Antibody Fv variants against a DUF2321 domain-containing protein

Target, a DUF2321 domain-containing protein from Gammaproteobacteria (possibly one domain of it): MGHYDIQQVCLNGHQVTANYSSSPEFTRDFCATCGEKTITRCPSCNHHIPGEYQVSGAFYVGTTDTPEYCEHCGAAFP

Starting Fv: VH: EVQLLESGPGLVKPSQTLSLTCTVSGGSISSSTVAWSWIRQHPGKGLEWIGYIFYTGRTRYNPSLKSRVAMSVDTSKNQFSLTLSSVTAADTAVYYCARPPPKDDPRGIWGQGTLVTVSS VL: DIQMTQSPSSLSASVGDRVTIACRASQSILDDLNWYQQKPGKAPKLLIYAASNLQSGVPSRFSGSGSGTDFTLTISSVRPEDFATYFCQQDLYTPYTFGQGTKVDIK

Modelled complex:
Amino acid sequence: MGHYDIQQVCLNGHQVTANYSSSPEFTRDFCATCGEKTITRCPSCNHHIPGEYQVSGAFYVGTTDTPEYCEHCGAAFP
Amino acid sequence: EVQLLESGPGLVKPSQTLSLTCTVSGGSISSSTVAWSWIRQHPGKGLEWIGYIFYTGRTRYNPSLKSRVAMSVDTSKNQFSLTLSSVTAADTAVYYCARPPPKDDPRGIWGQGTLVTVSS
Amino acid sequence: DIQMTQSPSSLSASVGDRVTIACRASQSILDDLNWYQQKPGKAPKLLIYAASNLQSGVPSRFSGSGSGTDFTLTISSVRPEDFATYFCQQDLYTPYTFGQGTKVDIK
């Protein structure tokens, strides 16, 4: 059984972290790449942006892409 | 504890350049997570965000002022500065420097403010 | 630009009253809303950041709520030192913008 962490992205679409909850030392208020403000939720529907999938008791290695669209409401991210 | 103090001339003539400096004490300006900000408050009116600068020199300005505003940072003096060119009486305001509140750190703080009057 | 509209523009309250101030953004700003208190001749003082988080050293009678476009600052039992002007401010989209202020006076 697993769960999704939260993804933090900037308003220009750069990924800051896919592990917002589990690795808070990597979070940033402003993007290191472009300086834009960062978000963890869709501005249109307020749902959290899904981050890395976590599986309890198992090692999981993968990448989480920065989304172009909100998976919940379909609105485009910047 | 971090403190901010504005300094600069209190009176500026129309068409000249307003220059202000904010001195940061009790902490380092070289924090990668801080958008060092300037805000002004017009007499009898509300607050207007002017812009911010990171210690690396990266800036963001209010579009209403972008053609006249410049900011700089001097990490060796622990200071950041504002210039506003071609001033008019409409630029008369109290000018504040500020460290905005980061989402994960309740350390938002403003300087005491300095009044700049634009008058002949 | 995001317009921030506060209501009411002014109110009168007696010591001990519950005070609420509303702030509306012209579009969603998620939780990126700050509340400031300002007394005459002083710099604004941060009370609430990220809509609901209490700034260090601010009394627990202050609270913030809301998300998206509609936000509220509440003072559960107003004290004499709370008579001031209160501003909301969004800090998601540049230019960052402030509400026009709400003056809280003693009745």
């Amino acid at each position: 059984m697993g769960h999704y962490d939260i993804q933090q992205v900037c308003l220009n679409g750069h990924q800051v972290t896919a592990n917002y909850s589990s690795s808070p030392e990597f979070t940033r208020d402003f993007c290191a790449t472009c300086g834009e403000k960062t978000i963890t939720r869709c501005p249109s529907c307020n749902h959290h942006i899904p981050g890395e999938y976590q599986v309890s008791g198992a090692f999981y290695v993968g990448t989480t892409d920065t989304p172009e669209y909100c998976e919940h409401c379909g609105a485009a991210f910047p | 504890e971090v403190q901010l103090l504005e300094s600069g001339p209190g009176l500026v003539k129309p068409s000249q350049t307003l220059s202000l400096t904010c001195t940061v004490s009790g902490g380092s300006i070289s924090s990668s997570t801080v958008a060092w900000s300037w805000i002004r408050q017009h007499p009898g009116k509300g607050l207007e965000w002017i812009g911010y600068i990171f210690y690396t020199g990266r800036t963001r300005y209010n579009p209403s002022l972008k053609s006249r505003v410049a900011m700089s940072v001097d990490t060796s003096k622990n200071q950041f500065s504002l210039t506003l060119s071609s001033v008019t009486a409409a630029d008369t305001a109290v000018y504040y420097c500020a460290r905005p509140p980061p989402k994960d750190d309740p350390r938002g703080i403003w300087g005491q403010g300095t009044l700049v009057t634009v008058s002949s | 630009d995001i317009q921030m509209t506060q209501s009411p523009s002014s109110l009168s309250a007696s010591v001990g009253d519950r005070v609420t101030i509303a702030c509306r953004a012209s579009q969603s700003i998620l939780d990126d809303l700050n509340w400031y208190q300002q007394k005459p001749g002083k710099a604004p003082k941060l009370l609430i950041y990220a809509a609901s988080n209490l700034q260090s050293g601010v009394p627990s009678r202050f609270s913030g709520s809301g998300s998206g476009t509609d936000f509220t600052l509440t003072i559960s039992s107003v004290r004499p030192e709370d008579f001031a002007t209160y501003f909301c401010q969004q800090d998601l989209y540049t230019p960052y913008t402030f509400g026009q202020g709400t003056k809280v006076d003693i009745k």

The site lay in the target's loops. In the starting design, heavy-chain residues H:Ala35, H:Tyr52 and H:Phe54 surrounded target Phe30, while H:Arg58 and H:Arg60 reached the stretch from target Thr33 to Glu36. On the light chain, L:Asp32 and L:Asp91 formed salt bridges with target Lys37, L:Leu92 and L:Tyr93 covered target Leu11, and L:Leu30 lay against target Ile39, Arg41 and Pro43.

Binder residues carry the prefix H: or L: and are numbered sequentially along each chain; unprefixed residues belong to the target. All structures and binding effects were computed, not measured. Each variant was built on and compared with the parent, the best design at that point.

Variant H:Arg60Leu/H:Asp104Asn, assessed against the target, gave a predicted loss in affinity. In the parent, H:Arg60 in CDR-H2 formed a salt bridge with target Glu36, and H:Asp104 in CDR-H3 only grazed target Thr27. Leucine could not supply that ion pair, and asparagine removed a charge from the CDR-H3 loop. The variant could not be placed reliably on the target, so it was unclear which change mattered. The starting design remained the parent.

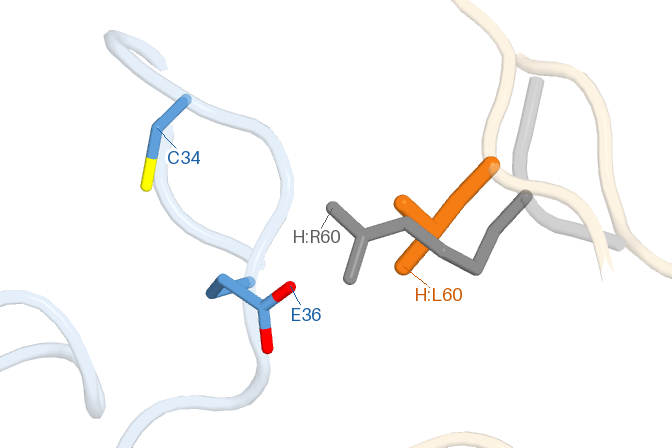
H:Arg60Leu beside target Cys34 and Glu36, with the old side chain in gray, the new one in orange and target residues in blue. The close-ups each come from a single predicted structure, whose polar contacts are dashed; the description keeps to bonds found in a majority of the models.

With H:Phe54Arg/H:Asp104Trp, the modelled hold of the binder on the target loosened greatly. H:Phe54 in CDR-H2 had rested against target Phe30, whereas H:Asp104 had been peripheral. No dependable bound structure emerged. Trading an aromatic partner of Phe30 for a flexible, charged side chain was a plausible cause, although the bulky tryptophan could also have disturbed CDR-H3. Neither mutation was kept.

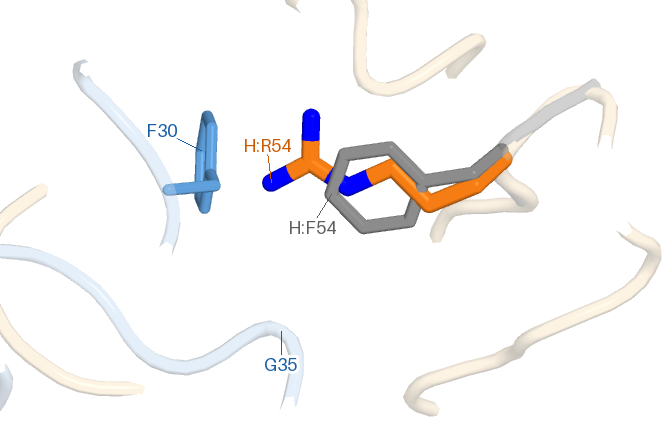
H:Phe54Arg overlaid on the parent's pose, with target Phe30 and Gly35.

The bottom line on H:Ser32Asn/H:Arg58Trp/L:Asp31Ser was that predicted binding was essentially unaffected. H:Asn32 in CDR-H1 skimmed target Arg28, as serine had. H:Arg58 in CDR-H2 had hydrogen-bonded to the backbone of target Thr33 and Cys34; tryptophan gave up those bonds but lay against Cys34 and Gly35. In CDR-L1, L:Ser31 lost the salt bridge to target Arg41. Either these polar contacts contributed little or the new packing offset their loss. The parent was retained.

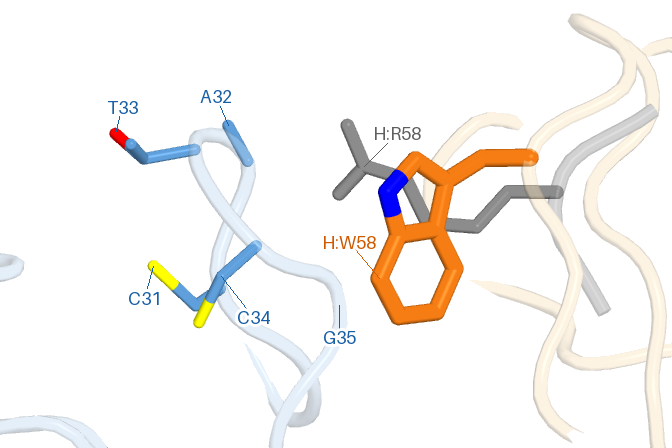
H:Arg58Trp beside the target stretch from Cys31 to Gly35.

The H:Thr33Asp/H:Pro102Glu variant showed better predicted binding and became the parent. H:Thr33 in CDR-H1 had hardly reached target Phe30, but aspartate settled against Arg28 and Asp29 and hydrogen-bonded to the backbone of Asp29 and Phe30. H:Glu102 in CDR-H3 made fuller contact with target Asp29 than proline had, while neighbouring H:Lys103 lost its packing there and its bond to the backbone of target Thr38. Both new carboxylates sat close to the like charge of Asp29. A short carboxylate is a good acceptor for backbone amides, which may have outweighed that repulsion, but the two mutations were not tested separately.

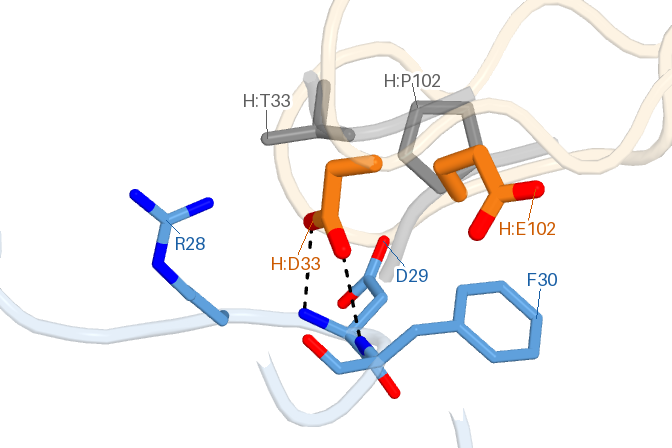
H:Thr33Asp/H:Pro102Glu with target Arg28, Asp29 and Phe30.

The expected effect of L:Leu92Asn/L:Tyr96His was much weaker binding. Both positions lie in CDR-L3, where L:Leu92 had contacted target Leu11 and Lys37, and L:Tyr96 had lightly brushed Phe30 and Lys37. The variant had no reliable placement. Asparagine is near leucine in size but polar, so a lost hydrophobic contact with Leu11 was a reasonable explanation, with the smaller histidine ring possibly contributing. The variant was dropped.

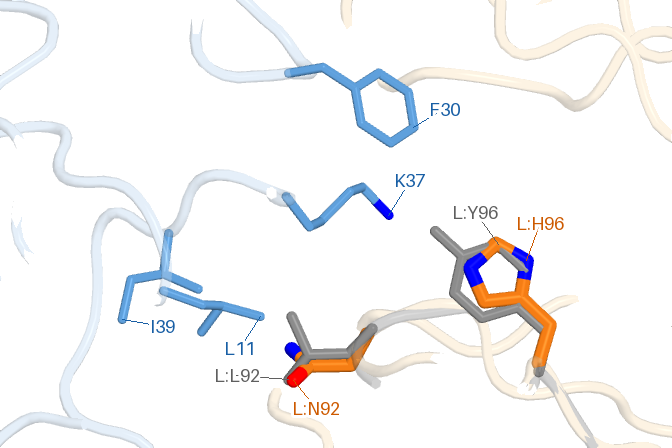
L:Leu92Asn/L:Tyr96His overlaid on the parent's pose, with target Leu11, Phe30, Lys37 and Ile39.

Variant H:Asp33Asn/L:Leu92Phe gave a large loss in computed affinity and was not carried forward. H:Asp33 had bonded to the target backbone next to Arg28, and asparagine kept its shape without its charge. Phenylalanine kept L:92 hydrophobic but offered target Leu11 and Lys37 a larger, flatter side chain. With no trustworthy complex to inspect, either the missing charge or a poor steric fit could have been responsible.

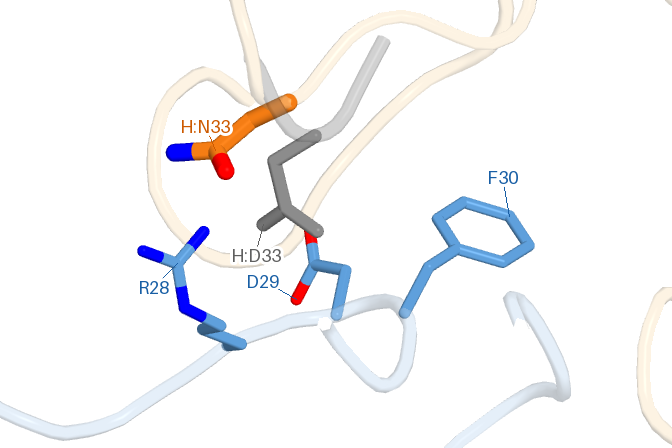
H:Asp33Asn overlaid on the parent's pose, with target Arg28, Asp29 and Phe30.

With H:Ser32Leu/H:Asp33Leu/L:Tyr96Gln, the binder's predicted hold loosened. H:Leu33 touched target Ala32 in place of the aspartate's contacts with Arg28, Asp29 and Phe30. H:Leu32 and L:Gln96 made no consistent contact, where their predecessors had made marginal ones. A leucine side chain cannot form hydrogen bonds, so the lost bonds to the target backbone were the most visible candidate for the decline. The parent stayed as it was.

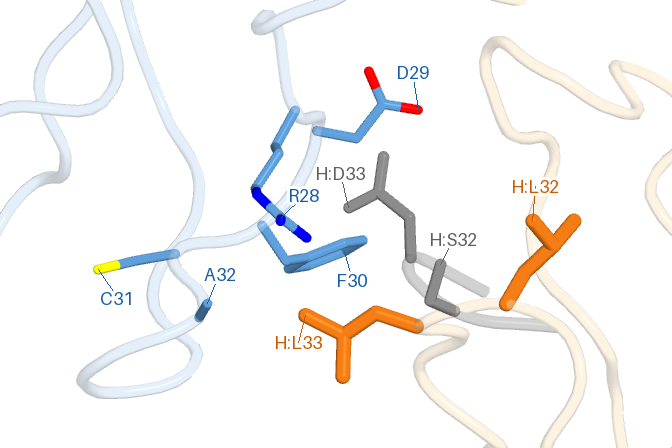
H:Ser32Leu/H:Asp33Leu beside the target stretch from Arg28 to Ala32.

For H:Tyr52Ser/L:Leu30Thr, the bottom line was far poorer predicted binding. H:Tyr52 in CDR-H2 had flanked target Phe30, and L:Leu30 in CDR-L1 had covered Ile39, Arg41 and Pro43. Both replacements were smaller and more polar, which probably stripped packing from two separate parts of the site, though the bound arrangement was too uncertain to confirm this. Both mutations were discarded.

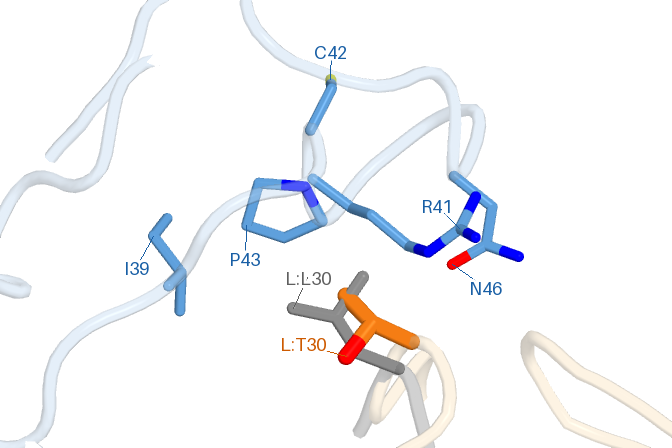
L:Leu30Thr with target Ile39, Arg41, Cys42, Pro43 and Asn46.

The H:Arg60Val/L:Thr94Ser variant showed better modelled binding and became the parent. Valine gave up the salt bridge with target Glu36 and sat against Gly35, where the lack of a side chain lets a small hydrophobic group approach the backbone. Glu36 gained a hydrogen bond from L:Ser94 in CDR-L3, where threonine had made no lasting contact. Elsewhere, H:Arg58 gained packing against target Thr33, and L:Leu30 lost its contact with Arg41. The salt bridge was evidently dispensable here. The earlier loss with H:Arg60Leu might therefore have reflected leucine's shape, its companion mutation or the lack of a substitute partner for Glu36.

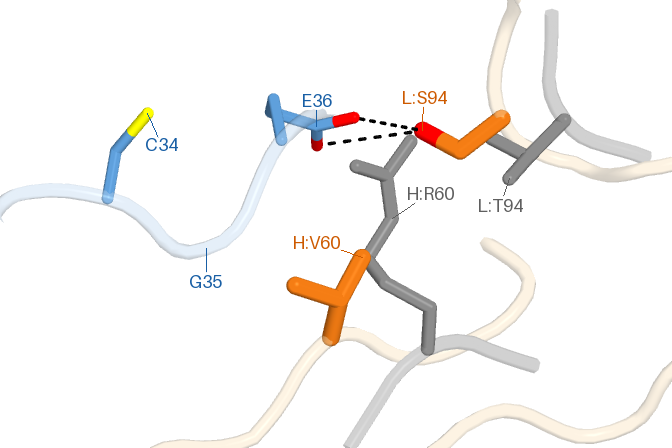
H:Arg60Val/L:Thr94Ser with target Cys34, Gly35 and Glu36.

The expected effect of H:Ser32Asp/H:Arg58Ile/L:Tyr96Trp was stronger binding, and all three mutations were carried forward. H:Ser32 had no stable contact in the parent, but aspartate formed a salt bridge with target Arg28, and H:Asp33 now did so too. H:Ile58 kept the packing against target Cys34 while losing arginine's contact with Thr33 and its backbone bonds, by then to Ala32 and Thr33. The larger ring of L:Trp96 pressed against target Phe30 and Lys37, which tyrosine had scarcely reached. Charge pairing and fuller packing could both have helped, and no single mutation could be credited.

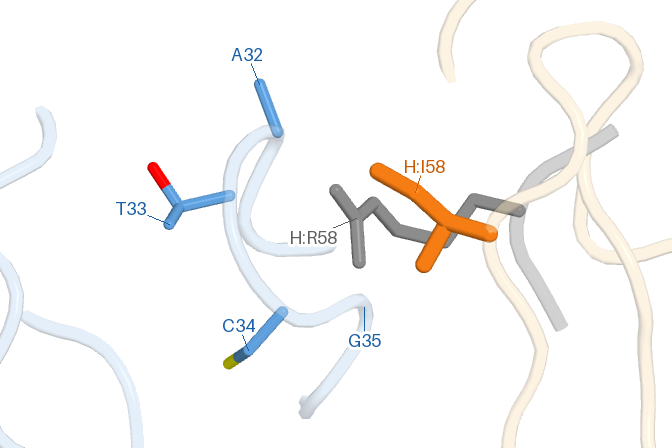
H:Arg58Ile with target Ala32, Thr33, Cys34 and Gly35.

Variant H:Asp32Ser/H:Lys103Thr gave no appreciable change in computed affinity. Serine replaced the salt bridge to target Arg28 with a hydrogen bond. In CDR-H3, H:Thr103 preserved the main-chain bond to target Asp29 and added one from its side chain. A neutral polar partner for Arg28 thus seemed adequate at H:32, at least alongside the threonine. The parent was kept.

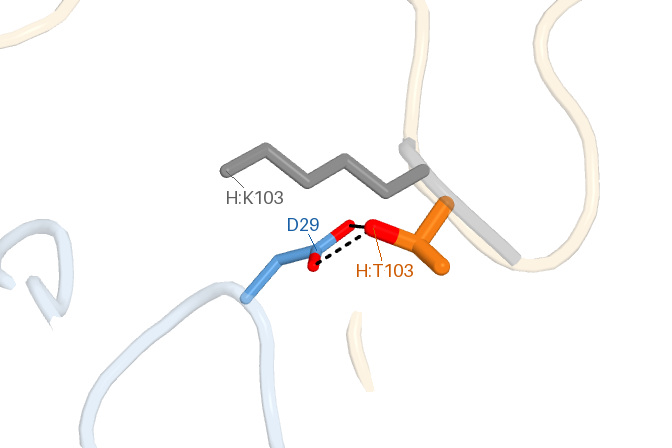
H:Lys103Thr with target Asp29.

With H:Ala35Leu/L:Leu30Tyr/L:Asp32Leu, the modelled hold loosened sharply. H:Leu35 in CDR-H1 still met target Phe30, and L:Tyr30 added packing and a backbone hydrogen bond at Arg41. However, L:Leu32 in CDR-L1 lost the salt bridge to target Lys37 and made only glancing contact. On the heavy chain, H:Asp32 lost its salt bridge to Arg28, H:Asp33 lost its packing there and its bond to the Asp29 backbone, and H:Asp104 came near the like charge of Asp29. Extra bulk at H:35 may have displaced these loops, compounding the lost ion pair at Lys37. The variant was set aside.

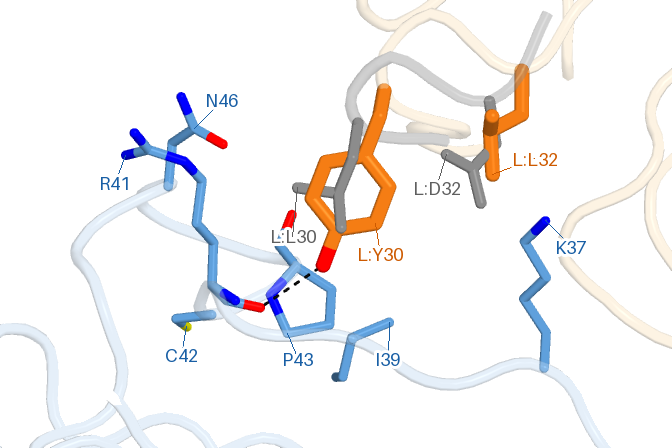
L:Leu30Tyr/L:Asp32Leu with target Lys37, Ile39, Arg41 and Pro43.

The bottom line on H:Asp33Ser/H:Phe54His/L:Ser28Phe was poorer predicted binding. H:Ser33 retained only the bond to the backbone of target Asp29, and the salt bridges to Arg28 from both H:32 and H:33 disappeared. H:His54 stayed against target Phe30 and exchanged packing at Gly35 for a backbone hydrogen bond. L:Phe28 in CDR-L1 traded a bond to the Pro43 backbone for packing against Pro43 and Ser44, and H:Val60 gained contact with Glu36. These additions apparently failed to offset the losses, most conspicuously around Arg28, and the parent stood.

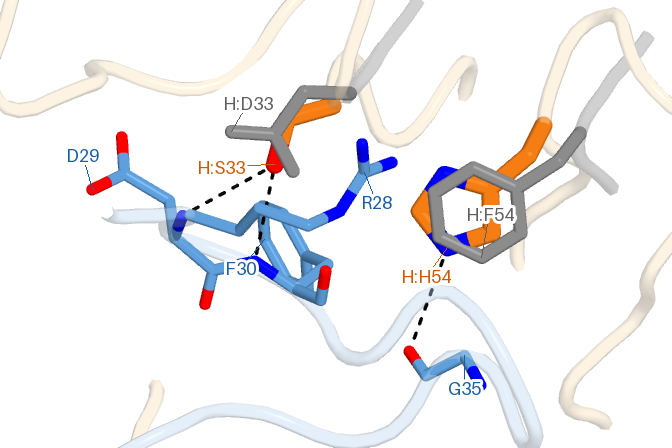
H:Asp33Ser/H:Phe54His with target Arg28, Asp29, Phe30 and Gly35.

The H:Ile58Thr/L:Leu30Tyr/L:Tyr93Leu variant showed far poorer computed binding and was dropped. Threonine only skirted target Ala32 to Gly35, where isoleucine had rested on Cys34. L:Leu93 in CDR-L3 still reached target Leu11, and L:Tyr30 extended its packing to Arg41 and Cys42 and again bonded to the Arg41 backbone. H:Lys103 lost its main-chain bond to Asp29. The contacts did not fully explain so large a decline. Both variants carrying L:Tyr30 fared badly despite its added contacts, although neither isolated it.

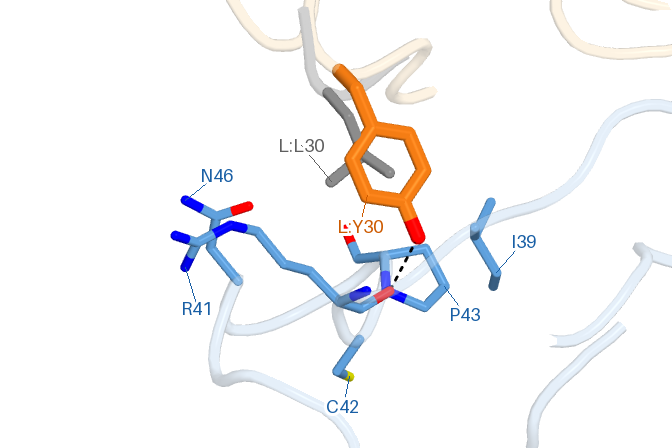
L:Leu30Tyr with target Ile39, Arg41, Cys42, Pro43 and Asn46.

The expected effect of H:Tyr52Trp/L:Leu92Asn was much weaker binding. In the parent, H:Tyr52 lay against target Phe30 and Gly35 and hydrogen-bonded to the Gly35 backbone, while L:Leu92 contacted Leu11. The variant yielded no credible bound structure and was not kept. Tryptophan is bulkier than tyrosine and lacks its hydroxyl, so it may have fitted poorly. L:Leu92Asn had also appeared in an earlier large loss, which suggested that Leu11 needed a nonpolar partner.

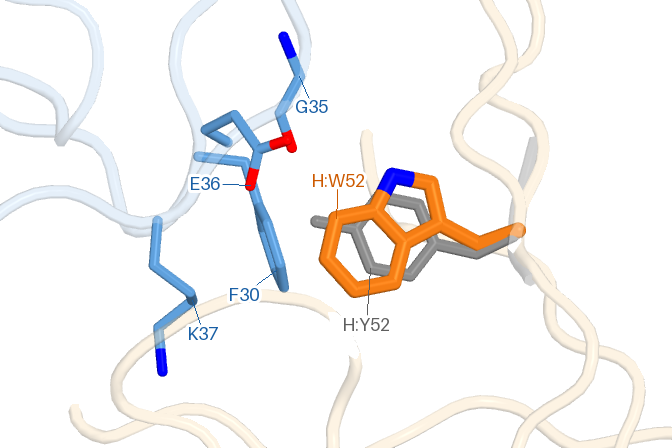
H:Tyr52Trp overlaid on the parent's pose, with target Phe30, Gly35, Glu36 and Lys37.

The best design overall carried H:Ser32Asp/H:Thr33Asp/H:Arg58Ile/H:Arg60Val/H:Pro102Glu/L:Thr94Ser/L:Tyr96Trp. It was predicted to bind far better than the starting Fv, with moderate confidence in the modelled interface.

Final Fv: VH: EVQLLESGPGLVKPSQTLSLTCTVSGGSISSDDVAWSWIRQHPGKGLEWIGYIFYTGITVYNPSLKSRVAMSVDTSKNQFSLTLSSVTAADTAVYYCARPPEKDDPRGIWGQGTLVTVSS VL: DIQMTQSPSSLSASVGDRVTIACRASQSILDDLNWYQQKPGKAPKLLIYAASNLQSGVPSRFSGSGSGTDFTLTISSVRPEDFATYFCQQDLYSPWTFGQGTKVDIK

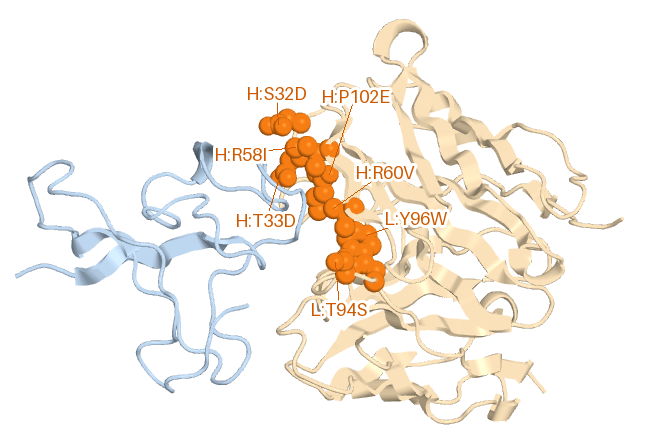
The whole final complex, with the target in pale blue, the binder in pale orange and side chains that differ from the start as orange spheres.

For this target, the predictions favored aromatic side chains around Phe30, supplied by H:Tyr52, H:Phe54 and L:Trp96, with a small alanine at H:35. They favored aspartate at H:33 to engage target Arg28 and the adjoining backbone, supported by aspartate or serine at H:32. Target Lys37 was best served by the carboxylates of L:Asp32 and L:Asp91. Compact hydrophobic residues at H:58 and H:60 suited target Cys34 and Gly35, with L:Ser94 bonding to Glu36. The nonpolar patches were matched by L:Leu92 and L:Tyr93 at Leu11, and by L:Leu30 at Ile39 and Pro43.

The changes to avoid, on these predictions, were removing the charge at H:33 or L:32, replacing H:Tyr52, H:Phe54, L:Leu30 or L:Leu92, and enlarging H:35. Every variant combined mutations, so these preferences remained inferences, firmest at H:33 and L:92, where different replacements repeatedly accompanied weaker predicted binding.